Student: How can a binder grip a protein surface where acidic side chains sit among small nonpolar ones? Covering a charged group costs it its water, so it needs something in return. The target is a DUF2007 domain-containing protein from Verrucomicrobiota, possibly just one domain of it.

Target: MITVAECANVDEALMIKSMLAGSGIEALVPDEFTAQNAPPYLFAGRGVRVQVNEDDAQNAREIIASLEIEES

Starting nanobody (VHH): QVQLVETGGGLVQTGGSLRLSCKASGRTDDLAVMGWFRQAPGKERDFVAKILIANGRTTYADSVKGRFTISRDNASNMVYLLMNNLKPEDTAVYYCAAVEYYSSRLYYPEAYQYWGQGTQVTVSS

Predicted structure:
């Protein structure tokens, strides 16, 4: 499993996970339940990770890149 | 492990052009985003441009839009920054940066995992 995105919050990460699942890619959000078990992590400033199997990484990146239709 | 090396910096007159190059080597197949930052003396490292590896989409800081072009050669793992119509305000050390995953903070240096040593660009008036 490798990280393909770091999200600002859990809702964004779960949305990406759901989108990947719709395309047949299994994804994990290992930090999904950390807020329930480890309150101090909220001070670390780290993004919420979305992870996929290495074999799916390229396809997952292509799907995620299509969602990043923002300007600088 | 990825190594980035910038080249192409130098001294140029106002209105001139330079092309910066960044060669990526090592485990480059996992890169998701590459970009350029710059740091003027006494200033923070500021975003210049980025390119998404998967689809080639580019994004620019407002201060360089229309003057700078970021591009990538997939075959050579080279990323370029073509800088036209240079101004004294563009004087800085330019850094190539890369990261293996998308982030909500790609306009900030903290989002990037790998950095080159930088190349000086000096624009004389």
């Amino acid at each position: 499993m490798i990280t393909v995105a770091e999200c600002a919050n859990v809702d964004e990460a779960l949305m990406i996970k759901s989108m990947l699942a719709g395309s047949g890619i299994e994804a994990l959000v290992p930090d999904e339940f950390t807020a329930q078990n480890a309150p101090p992590y909220l001070f670390a400033g780290r993004g919420v990770r979305v992870q996929v199997n290495e074999d799916d990484a390229q396809n997952a990146r292509e799907i995620i890149a299509s969602l990043e239709i923002e300007e600088s | 492990q990825v190594q980035l090396v910038e080249t192409g910096g130098g001294l140029v007159q106002t209105g001139g052009s330079l092309r910066l190059s960044c060669k990526a080597s090592g485990r480059t197949d996992d890169l998701a985003v590459m970009g350029w930052f710059r740091q003027a003396p006494g200033k923070e490292r500021d975003f210049v441009a980025k390119i998404l590896i998967a689809n080639g989409r580019t994004t620019y800081a407002d201060s360089v839009k229309g003057r700078f072009t970021i591009s990538r050669d997939n075959a050579s793992n080279m990323v370029y920054l073509l800088m036209n119509n240079l101004k004294p305000e563009d004087t800085a050390v330019y850094y190539c940066a890369a990261v293996e995953y998308y982030s909500s903070r790609l306009y900030y240096p903290e989002a990037y995992q790998y950095w080159g040593q930088g190349t000086q660009v000096t624009v004389s008036s």

Tutor: The problem is to supply polar partners while fitting the nonpolar patches between them. Every structure and binding effect here comes from computation, not from measurement at the bench. Numbering runs sequentially along each chain, without an antibody scheme. The starting design, our first running best, has no reliably modelled position on the target.

Student: Take isoleucine 53 to valine in the binder's CDR2, with tyrosine 101 to glutamate and leucine 106 to tryptophan in CDR3. Is this variant an improvement or a regression?

Tutor: A predicted regression. Neither design settles convincingly onto the target, so there are no contacts to explain the difference.

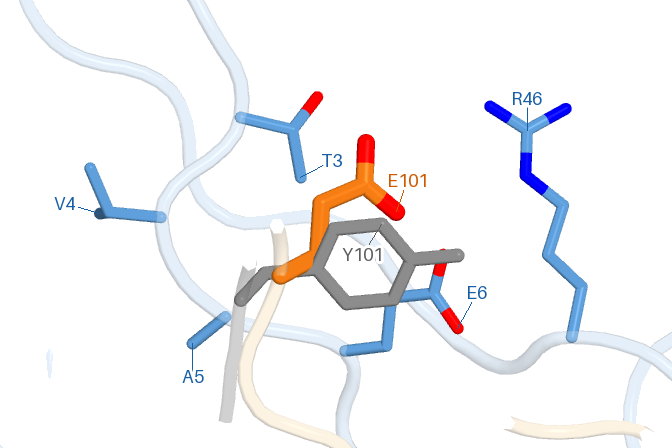
Tyrosine 101 to glutamate near target Thr3 through Glu6 and Arg46, with the old side chain gray, the new one orange and target residues blue. Only one of the repeated predictions is pictured each time, with dashes for its possible hydrogen bonds; a bond that most other predictions lack is treated as absent in the text.

Student: What do alanine 32 to tyrosine in CDR1 and valine 99 to alanine in CDR3 do to binding?

Tutor: They greatly enhance predicted binding, giving a new running best with a defined pose. Tyr32 lies against Arg61, Ile64, Ala65 and Glu68 on a target helix and hydrogen-bonds to Glu68. Its broad ring and polar tip seem suited to that mixed surface. Ala99 makes no lasting contact, but could help indirectly, so the credit is shared.

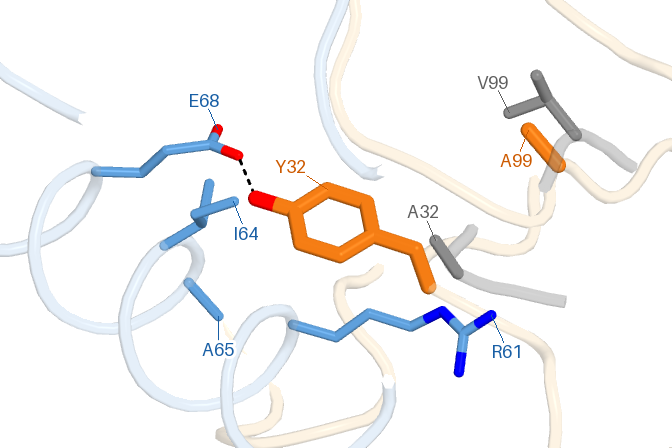
Alanine 32 to tyrosine and valine 99 to alanine, with target Arg61, Ile64, Ala65 and Glu68.

Student: What is the expected outcome of lysine 50 to glycine in CDR2?

Tutor: Likely much impaired. Lys50 only grazes target Glu68, yet without it the pose becomes uncertain. Its positive charge may matter near that carboxylate, or glycine may loosen the binder locally.

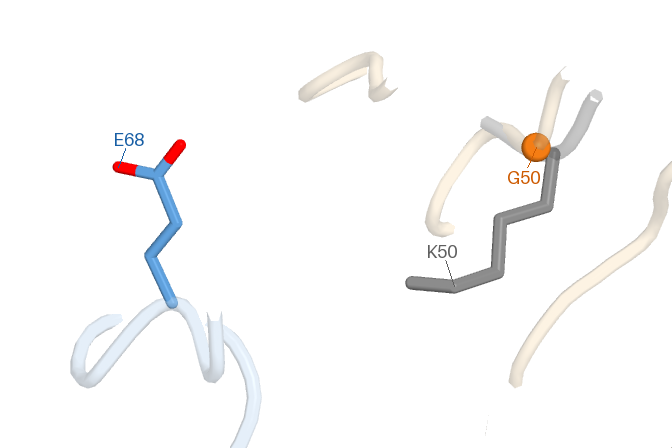
Lysine 50 to glycine, with target Glu68.

Student: Does tyrosine 32 to arginine improve binding, or is it a liability?

Tutor: It's a large predicted liability. The ring's helix contacts give way to no dependable pose. Arginine could in principle pair with target Glu68, but it probably packs less well and brings positive charge near target Arg61.

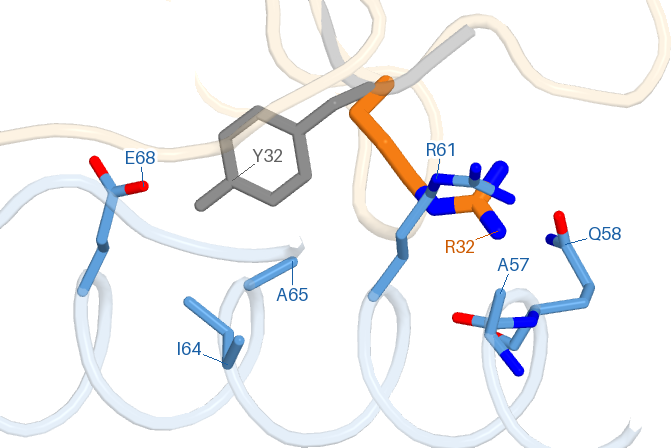
Tyrosine 32 to arginine, laid onto the earlier pose, with target Arg61, Ile64, Ala65 and Glu68.

Student: Is tyrosine 102 to serine, in CDR3, an improvement or a regression?

Tutor: A large regression in the predictions. Tyr102 makes backbone hydrogen bonds with Val4 and Glu6 of a target strand, packs against Ala5, Glu12, Ile16, Ile64 and Glu68, and hydrogen-bonds to Glu12. With serine, no clear pose survives. Serine has the same backbone, so the missing ring and its reach are the likely cause.

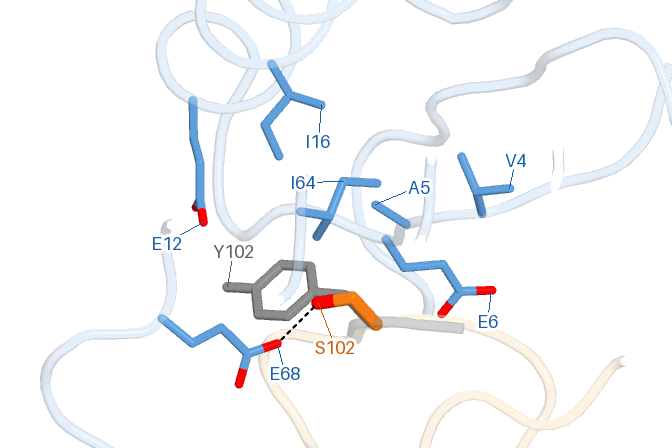
Tyrosine 102 to serine, with target Val4, Ala5, Glu6, Glu12, Ile16, Ile64 and Glu68.

Student: Explain the effect of leucine 52 to tyrosine in CDR2 with serine 103 to leucine in CDR3.

Tutor: They severely impair modelled binding. Leu52 rests on target Ala65 and Glu68, Ser103 brushes target Glu6, and the variant has no settled placement. Both replacements are bulkier, so crowding at either position is plausible.

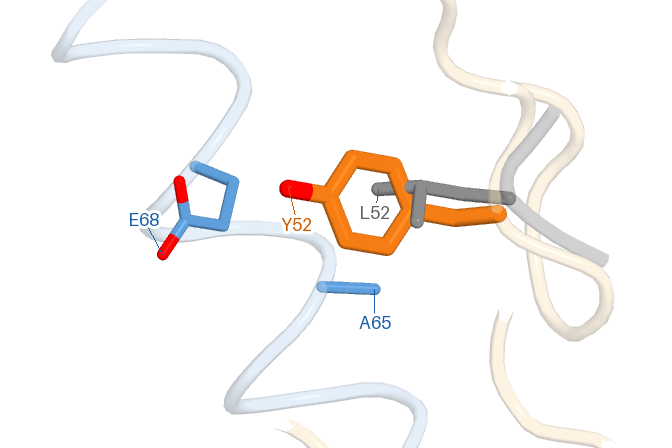
Leucine 52 to tyrosine, with target Ala65 and Glu68.

Student: What should I expect from tyrosine 32 to arginine together with serine 103 to glutamine?

Tutor: Likely much weaker binding, with no trustworthy pose. Arg32 alone already forfeits the ring's helix contacts, so we learn only that Gln103, replacing a serine at the edge of target Glu6, does not rescue it.

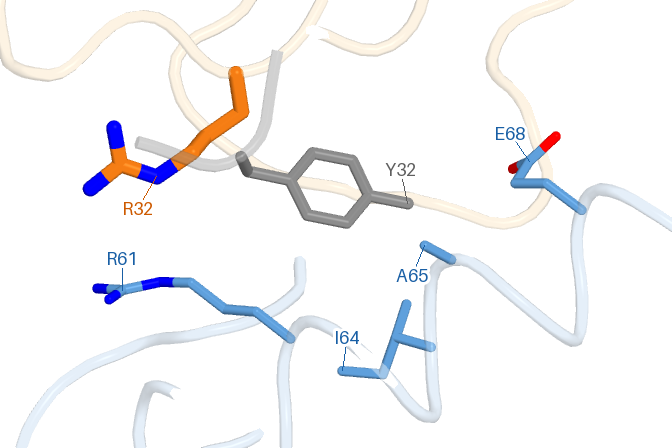
Tyrosine 32 to arginine, with target Arg61, Ile64, Ala65 and Glu68.

Student: Do asparagine 55 to lysine in CDR2 and tyrosine 101 to leucine help, or are they a liability?

Tutor: They're a major predicted liability, and the pose dissolves. Asn55 hydrogen-bonds to the backbone of target Ala65, while Tyr101 covers target Thr3 through Glu6 and hydrogen-bonds to Glu6. Leucine's side chain cannot make that bond, and lysine may be too long to stand in for asparagine. Either could be responsible.

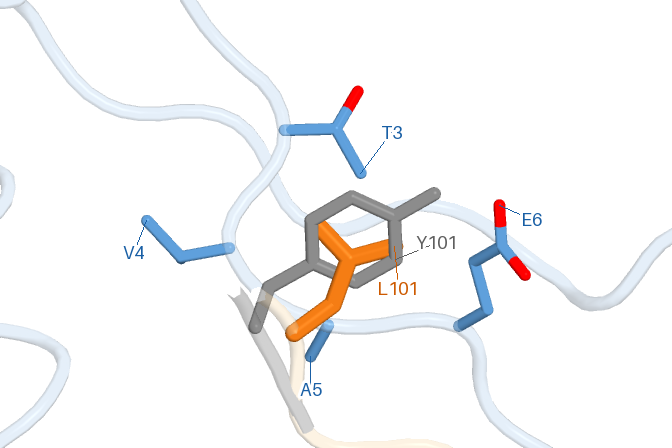
Tyrosine 101 to leucine, with target Thr3, Val4, Ala5 and Glu6.

Student: Now tyrosine 32 to lysine, leucine 52 to serine and, also in CDR2, arginine 57 to leucine. Improvement or regression?

Tutor: A large computed regression, with no reliable placement. Tyr32 and Leu52 both press on target Ala65 and Glu68, whereas Arg57 only skims Glu68 and Ile69. Losing that packing is a plausible cause, though the substitutions aren't separated.

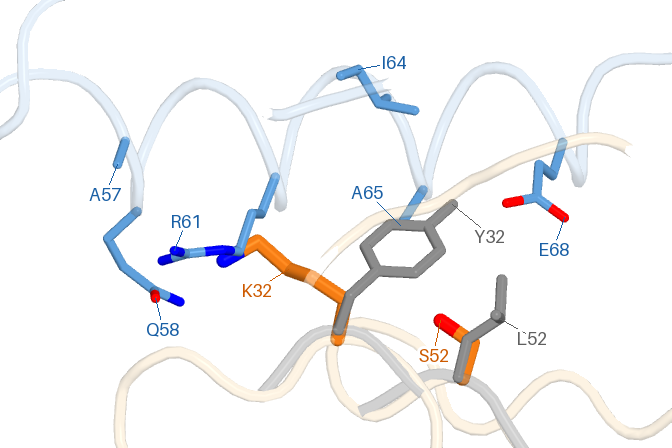
Tyrosine 32 to lysine and leucine 52 to serine, laid onto the earlier pose, with target Arg61, Ile64, Ala65 and Glu68.

Student: What does tyrosine 101 to histidine do?

Tutor: It enhances predicted binding and becomes the running best. His101 keeps the packing against target Thr3, Val4 and Glu6, but loses the Ala5 contact and the hydrogen bond to Glu6. Elsewhere, binder Tyr107 gains contact with target Ser72. The smaller ring may let CDR3 settle differently; the local contacts don't explain the gain.

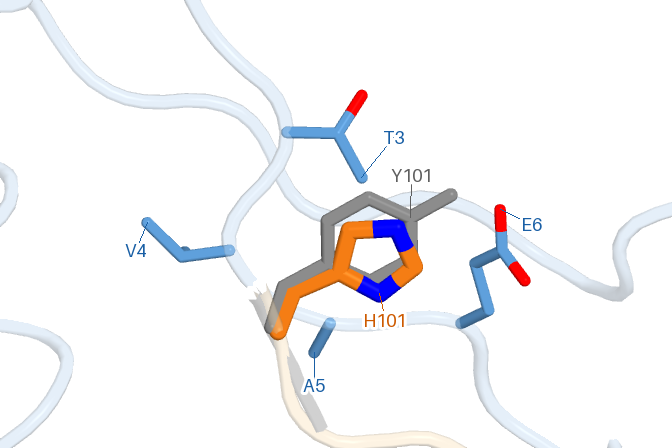
Tyrosine 101 to histidine, with target Thr3, Val4, Ala5 and Glu6.

Student: What is expected of aspartate 30 to glutamate in CDR1 with glutamate 100 to aspartate in CDR3?

Tutor: Likely improved, and both are carried forward. Each position hydrogen-bonds to target Arg61 through its backbone, before and after. What changes is that binder His101 now touches target Ala5 and hydrogen-bonds to Glu6. Swapping side-chain lengths while keeping the charges may fine-tune how the loops sit.

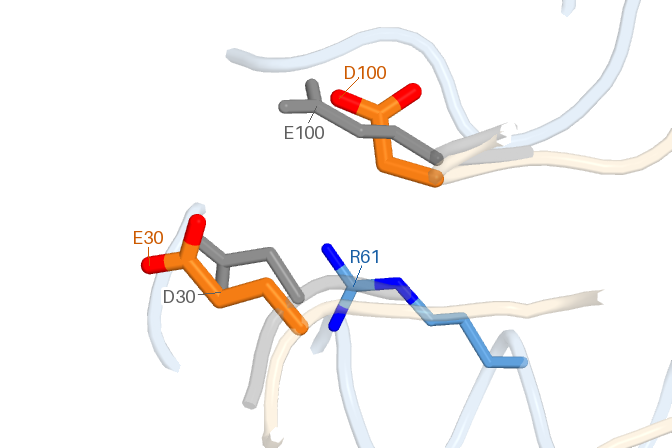
Aspartate 30 to glutamate and glutamate 100 to aspartate, with target Arg61.

Student: Are glutamate 30 to aspartate, tyrosine 32 to alanine and, in CDR3, tyrosine 107 to arginine a help or a liability?

Tutor: A large liability by prediction. Asp30 and Ala32 merely graze target Arg61. Arg107 loses tyrosine's packing on target Glu71 and Ser72 and its bond to the Ser72 backbone. Binder Asp100 also lets go of Arg61, and Tyr102 of target Glu12. New CDR2 contacts with target Ala65 and Leu67 don't compensate, suggesting a shift into a poorer fit.

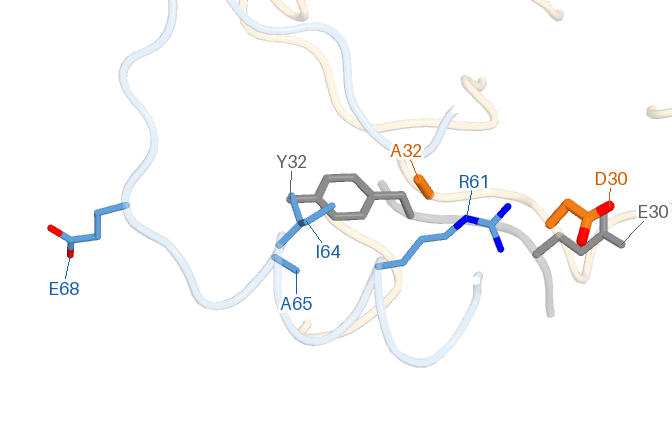
Tyrosine 32 to alanine and glutamate 30 to aspartate, with target Arg61, Ile64, Ala65 and Glu68.

Student: Is leucine 106 to tryptophan by itself an improvement or a regression?

Tutor: Neither; it is predicted to perform on par, and the running best stands. Leu106 hardly reaches target Glu68, and Trp106 has no consistent contact. Binder Tyr32 and Arg57 gain bonds to the target's Ala65 backbone without evident benefit. Position 106 appears peripheral.

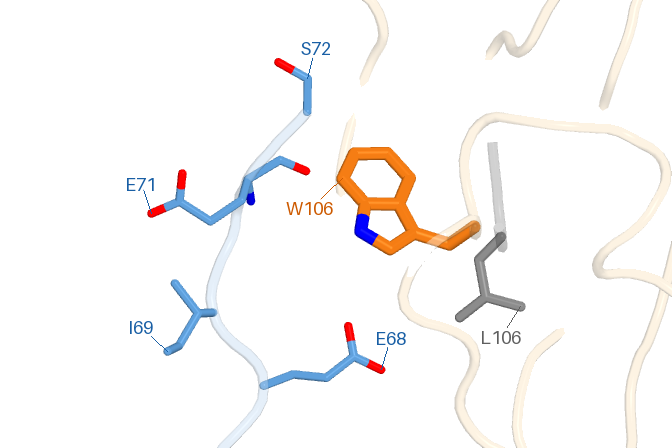
Leucine 106 to tryptophan, with target Glu68, Ile69, Glu71 and Ser72.

Student: Explain what histidine 101 to glutamate, tyrosine 107 to arginine and tyrosine 108 to serine, all in CDR3, do to binding.

Tutor: They impair predicted binding. Glu101 still touches target Val4 and Glu6, but loses Thr3 and Ala5 and replaces a hydrogen bond with like charge beside Glu6. Arg107 gives up the hold on target Glu71 and Ser72, while position 108 has no persistent contact either way. Repulsion and lost packing may both contribute.

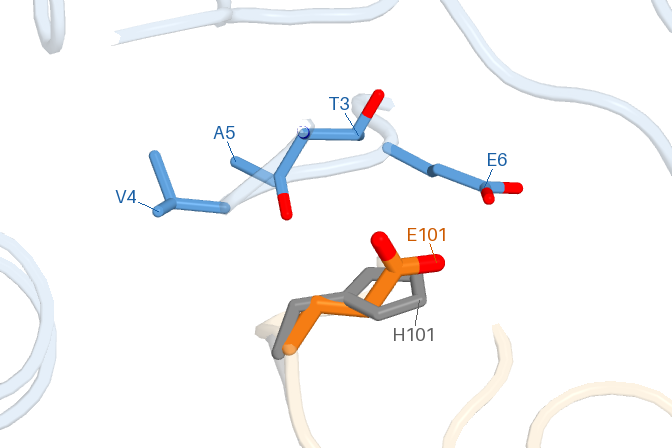
Histidine 101 to glutamate, with target Thr3, Val4, Ala5 and Glu6.

Student: What is the outlook for tyrosine 32 to alanine with arginine 105 to serine in CDR3 and tyrosine 107 to arginine?

Tutor: Likely much impaired. Arg107 does form a salt bridge with target Glu71, and Ser105 loses only a faint touch on Ala44. But Ala32 retains almost none of the ring's helix contacts, binder Glu30 and Asp100 lose their bonds to target Arg61, and Tyr102 loses its bond to Glu12. An outlying salt bridge apparently cannot repay those losses.

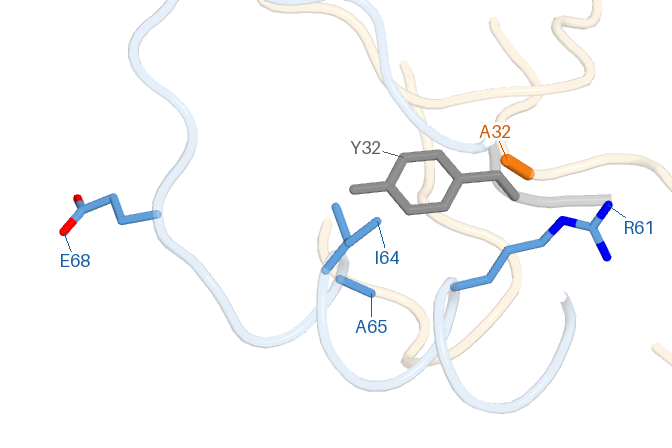
Tyrosine 32 to alanine, with target Arg61, Ile64, Ala65 and Glu68.

Student: Do aspartate 29 to serine in CDR1, arginine 57 to tyrosine and leucine 106 to tryptophan improve binding, or are they a liability?

Tutor: They improve predicted binding, and all enter the running best. Arg57's bond to the target's Glu68 backbone gives way to Tyr57 packing on Ile69 and Ser72 and hydrogen-bonding to Ser72. Binder Asn55 also gains Ile69, and Tyr32 packs on Glu68. Ser29 only brushes target Gln58, and Trp106, neutral alone, makes no regular contact. Tyr57 is thus the likeliest contributor, though it isn't isolated.

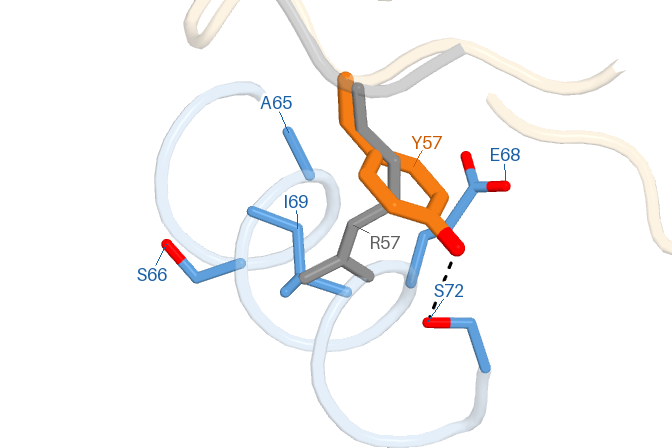
Arginine 57 to tyrosine, with target Ala65, Ser66, Glu68, Ile69 and Ser72.

Student: Is glutamate 30 to aspartate with tyrosine 108 to serine an improvement or a regression?

Tutor: Neither; predicted binding is about level, so they aren't kept. Asp30 preserves the backbone bond to target Arg61, which presumably tolerates either length, and position 108 stays off the interface. Binder Arg105 gains packing on target Ala44 while His101 loses Thr3.

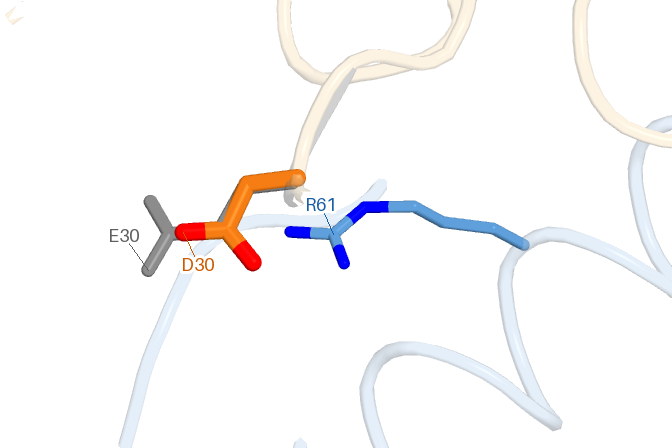
Glutamate 30 to aspartate, with target Arg61.

Student: What do tyrosine 32 to lysine and tyrosine 102 to methionine do?

Tutor: They sharply impair computed binding and leave no credible pose. Flexible chains replace the rings that pack around target Ile64 and hydrogen-bond to Glu68 and Glu12. Methionine is nonpolar, but probably cannot supply tyrosine's shape or polar tip; its share of the loss is unknown.

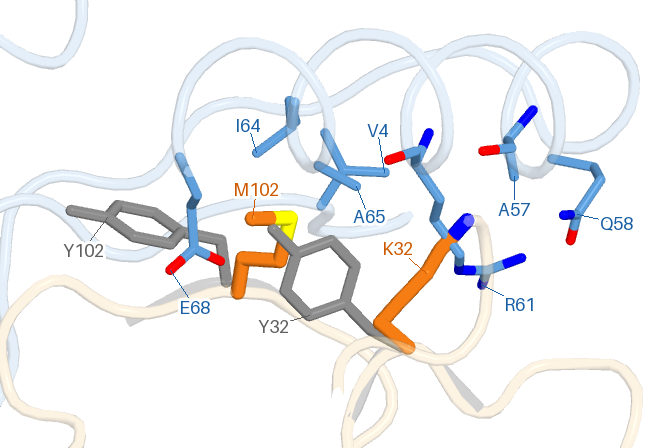
Tyrosine 102 to methionine and tyrosine 32 to lysine, laid onto the earlier pose, with target Val4, Arg61, Ile64, Ala65 and Glu68.

Student: And the expected outcome of tyrosine 32 to phenylalanine with tyrosine 102 to asparagine?

Tutor: Likely much impaired, again without a firm pose. Phe32 keeps the ring but lacks the hydroxyl for target Glu68, while Asn102 is polar but too small to replace the packing around Ile16 and Ile64. Shrinking position 102 to serine is very damaging alone, so this doesn't establish that Tyr32 needs its hydroxyl.

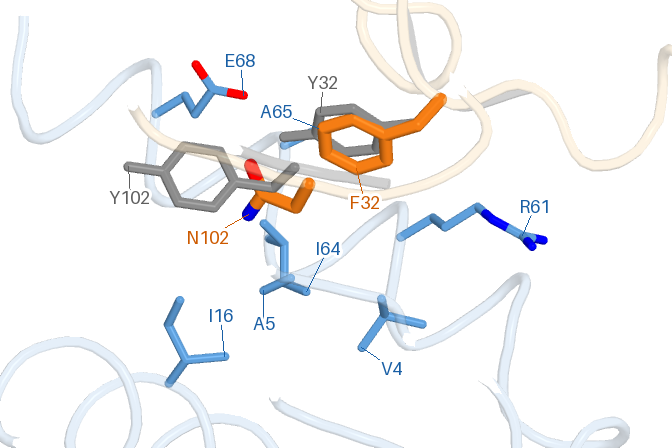
Tyrosine 102 to asparagine and tyrosine 32 to phenylalanine, laid onto the earlier pose, with target Val4, Ala5, Ile16, Arg61, Ile64, Ala65 and Glu68.

Student: Which design is best overall?

Tutor: The one carrying Ser29, Glu30, Tyr32, Tyr57, Ala99, Asp100, His101 and Trp106. It is predicted to bind far better than the start, with a confidently modelled interface.

Its sequence: QVQLVETGGGLVQTGGSLRLSCKASGRTSELYVMGWFRQAPGKERDFVAKILIANGYTTYADSVKGRFTISRDNASNMVYLLMNNLKPEDTAVYYCAAADHYSSRWYYPEAYQYWGQGTQVTVSS

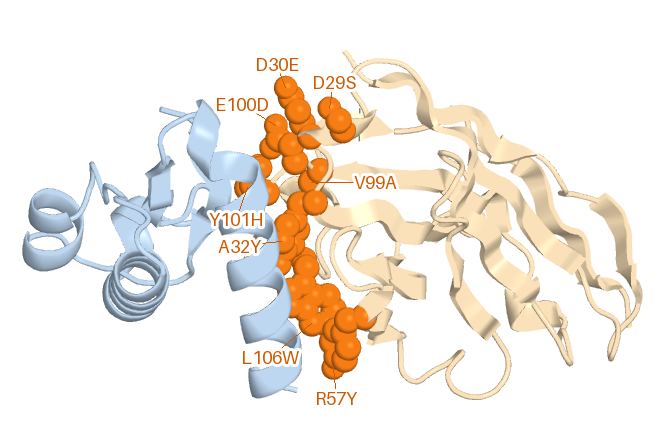
The final complex, with the target pale blue, the binder pale orange and side chains that differ from the start as orange spheres.

Student: So what does this target want from a binder?

Tutor: The predictions favor two tyrosine anchors: binder Tyr32 on the helix face from Arg61 to Glu68, and Tyr102 between the target's strand and helices, reaching Glu12. Each combines flat packing with a hydrogen bond to a glutamate.

Along the strand, they favor backbone pairing through binder Tyr102 and Ser104, with a compact polar ring, His101, beside target Glu6. Binder Glu30 and Asp100 hold target Arg61 through their backbones. In CDR2, Lys50 forms a salt bridge with target Glu68, Leu52 and Ala54 provide modest nonpolar packing on the helix, Asn55 bonds to the Ala65 backbone, and Tyr57 covers Ile69 and Ser72.

They disfavor small or flexible replacements for either anchor and the removal of Lys50. Less certainly, since these come in combinations, they disfavor an acid at 101, extra bulk at 52 or 103, and arginine at 107. Positive charge appears useful where it is well placed, but does not substitute for rings that fit.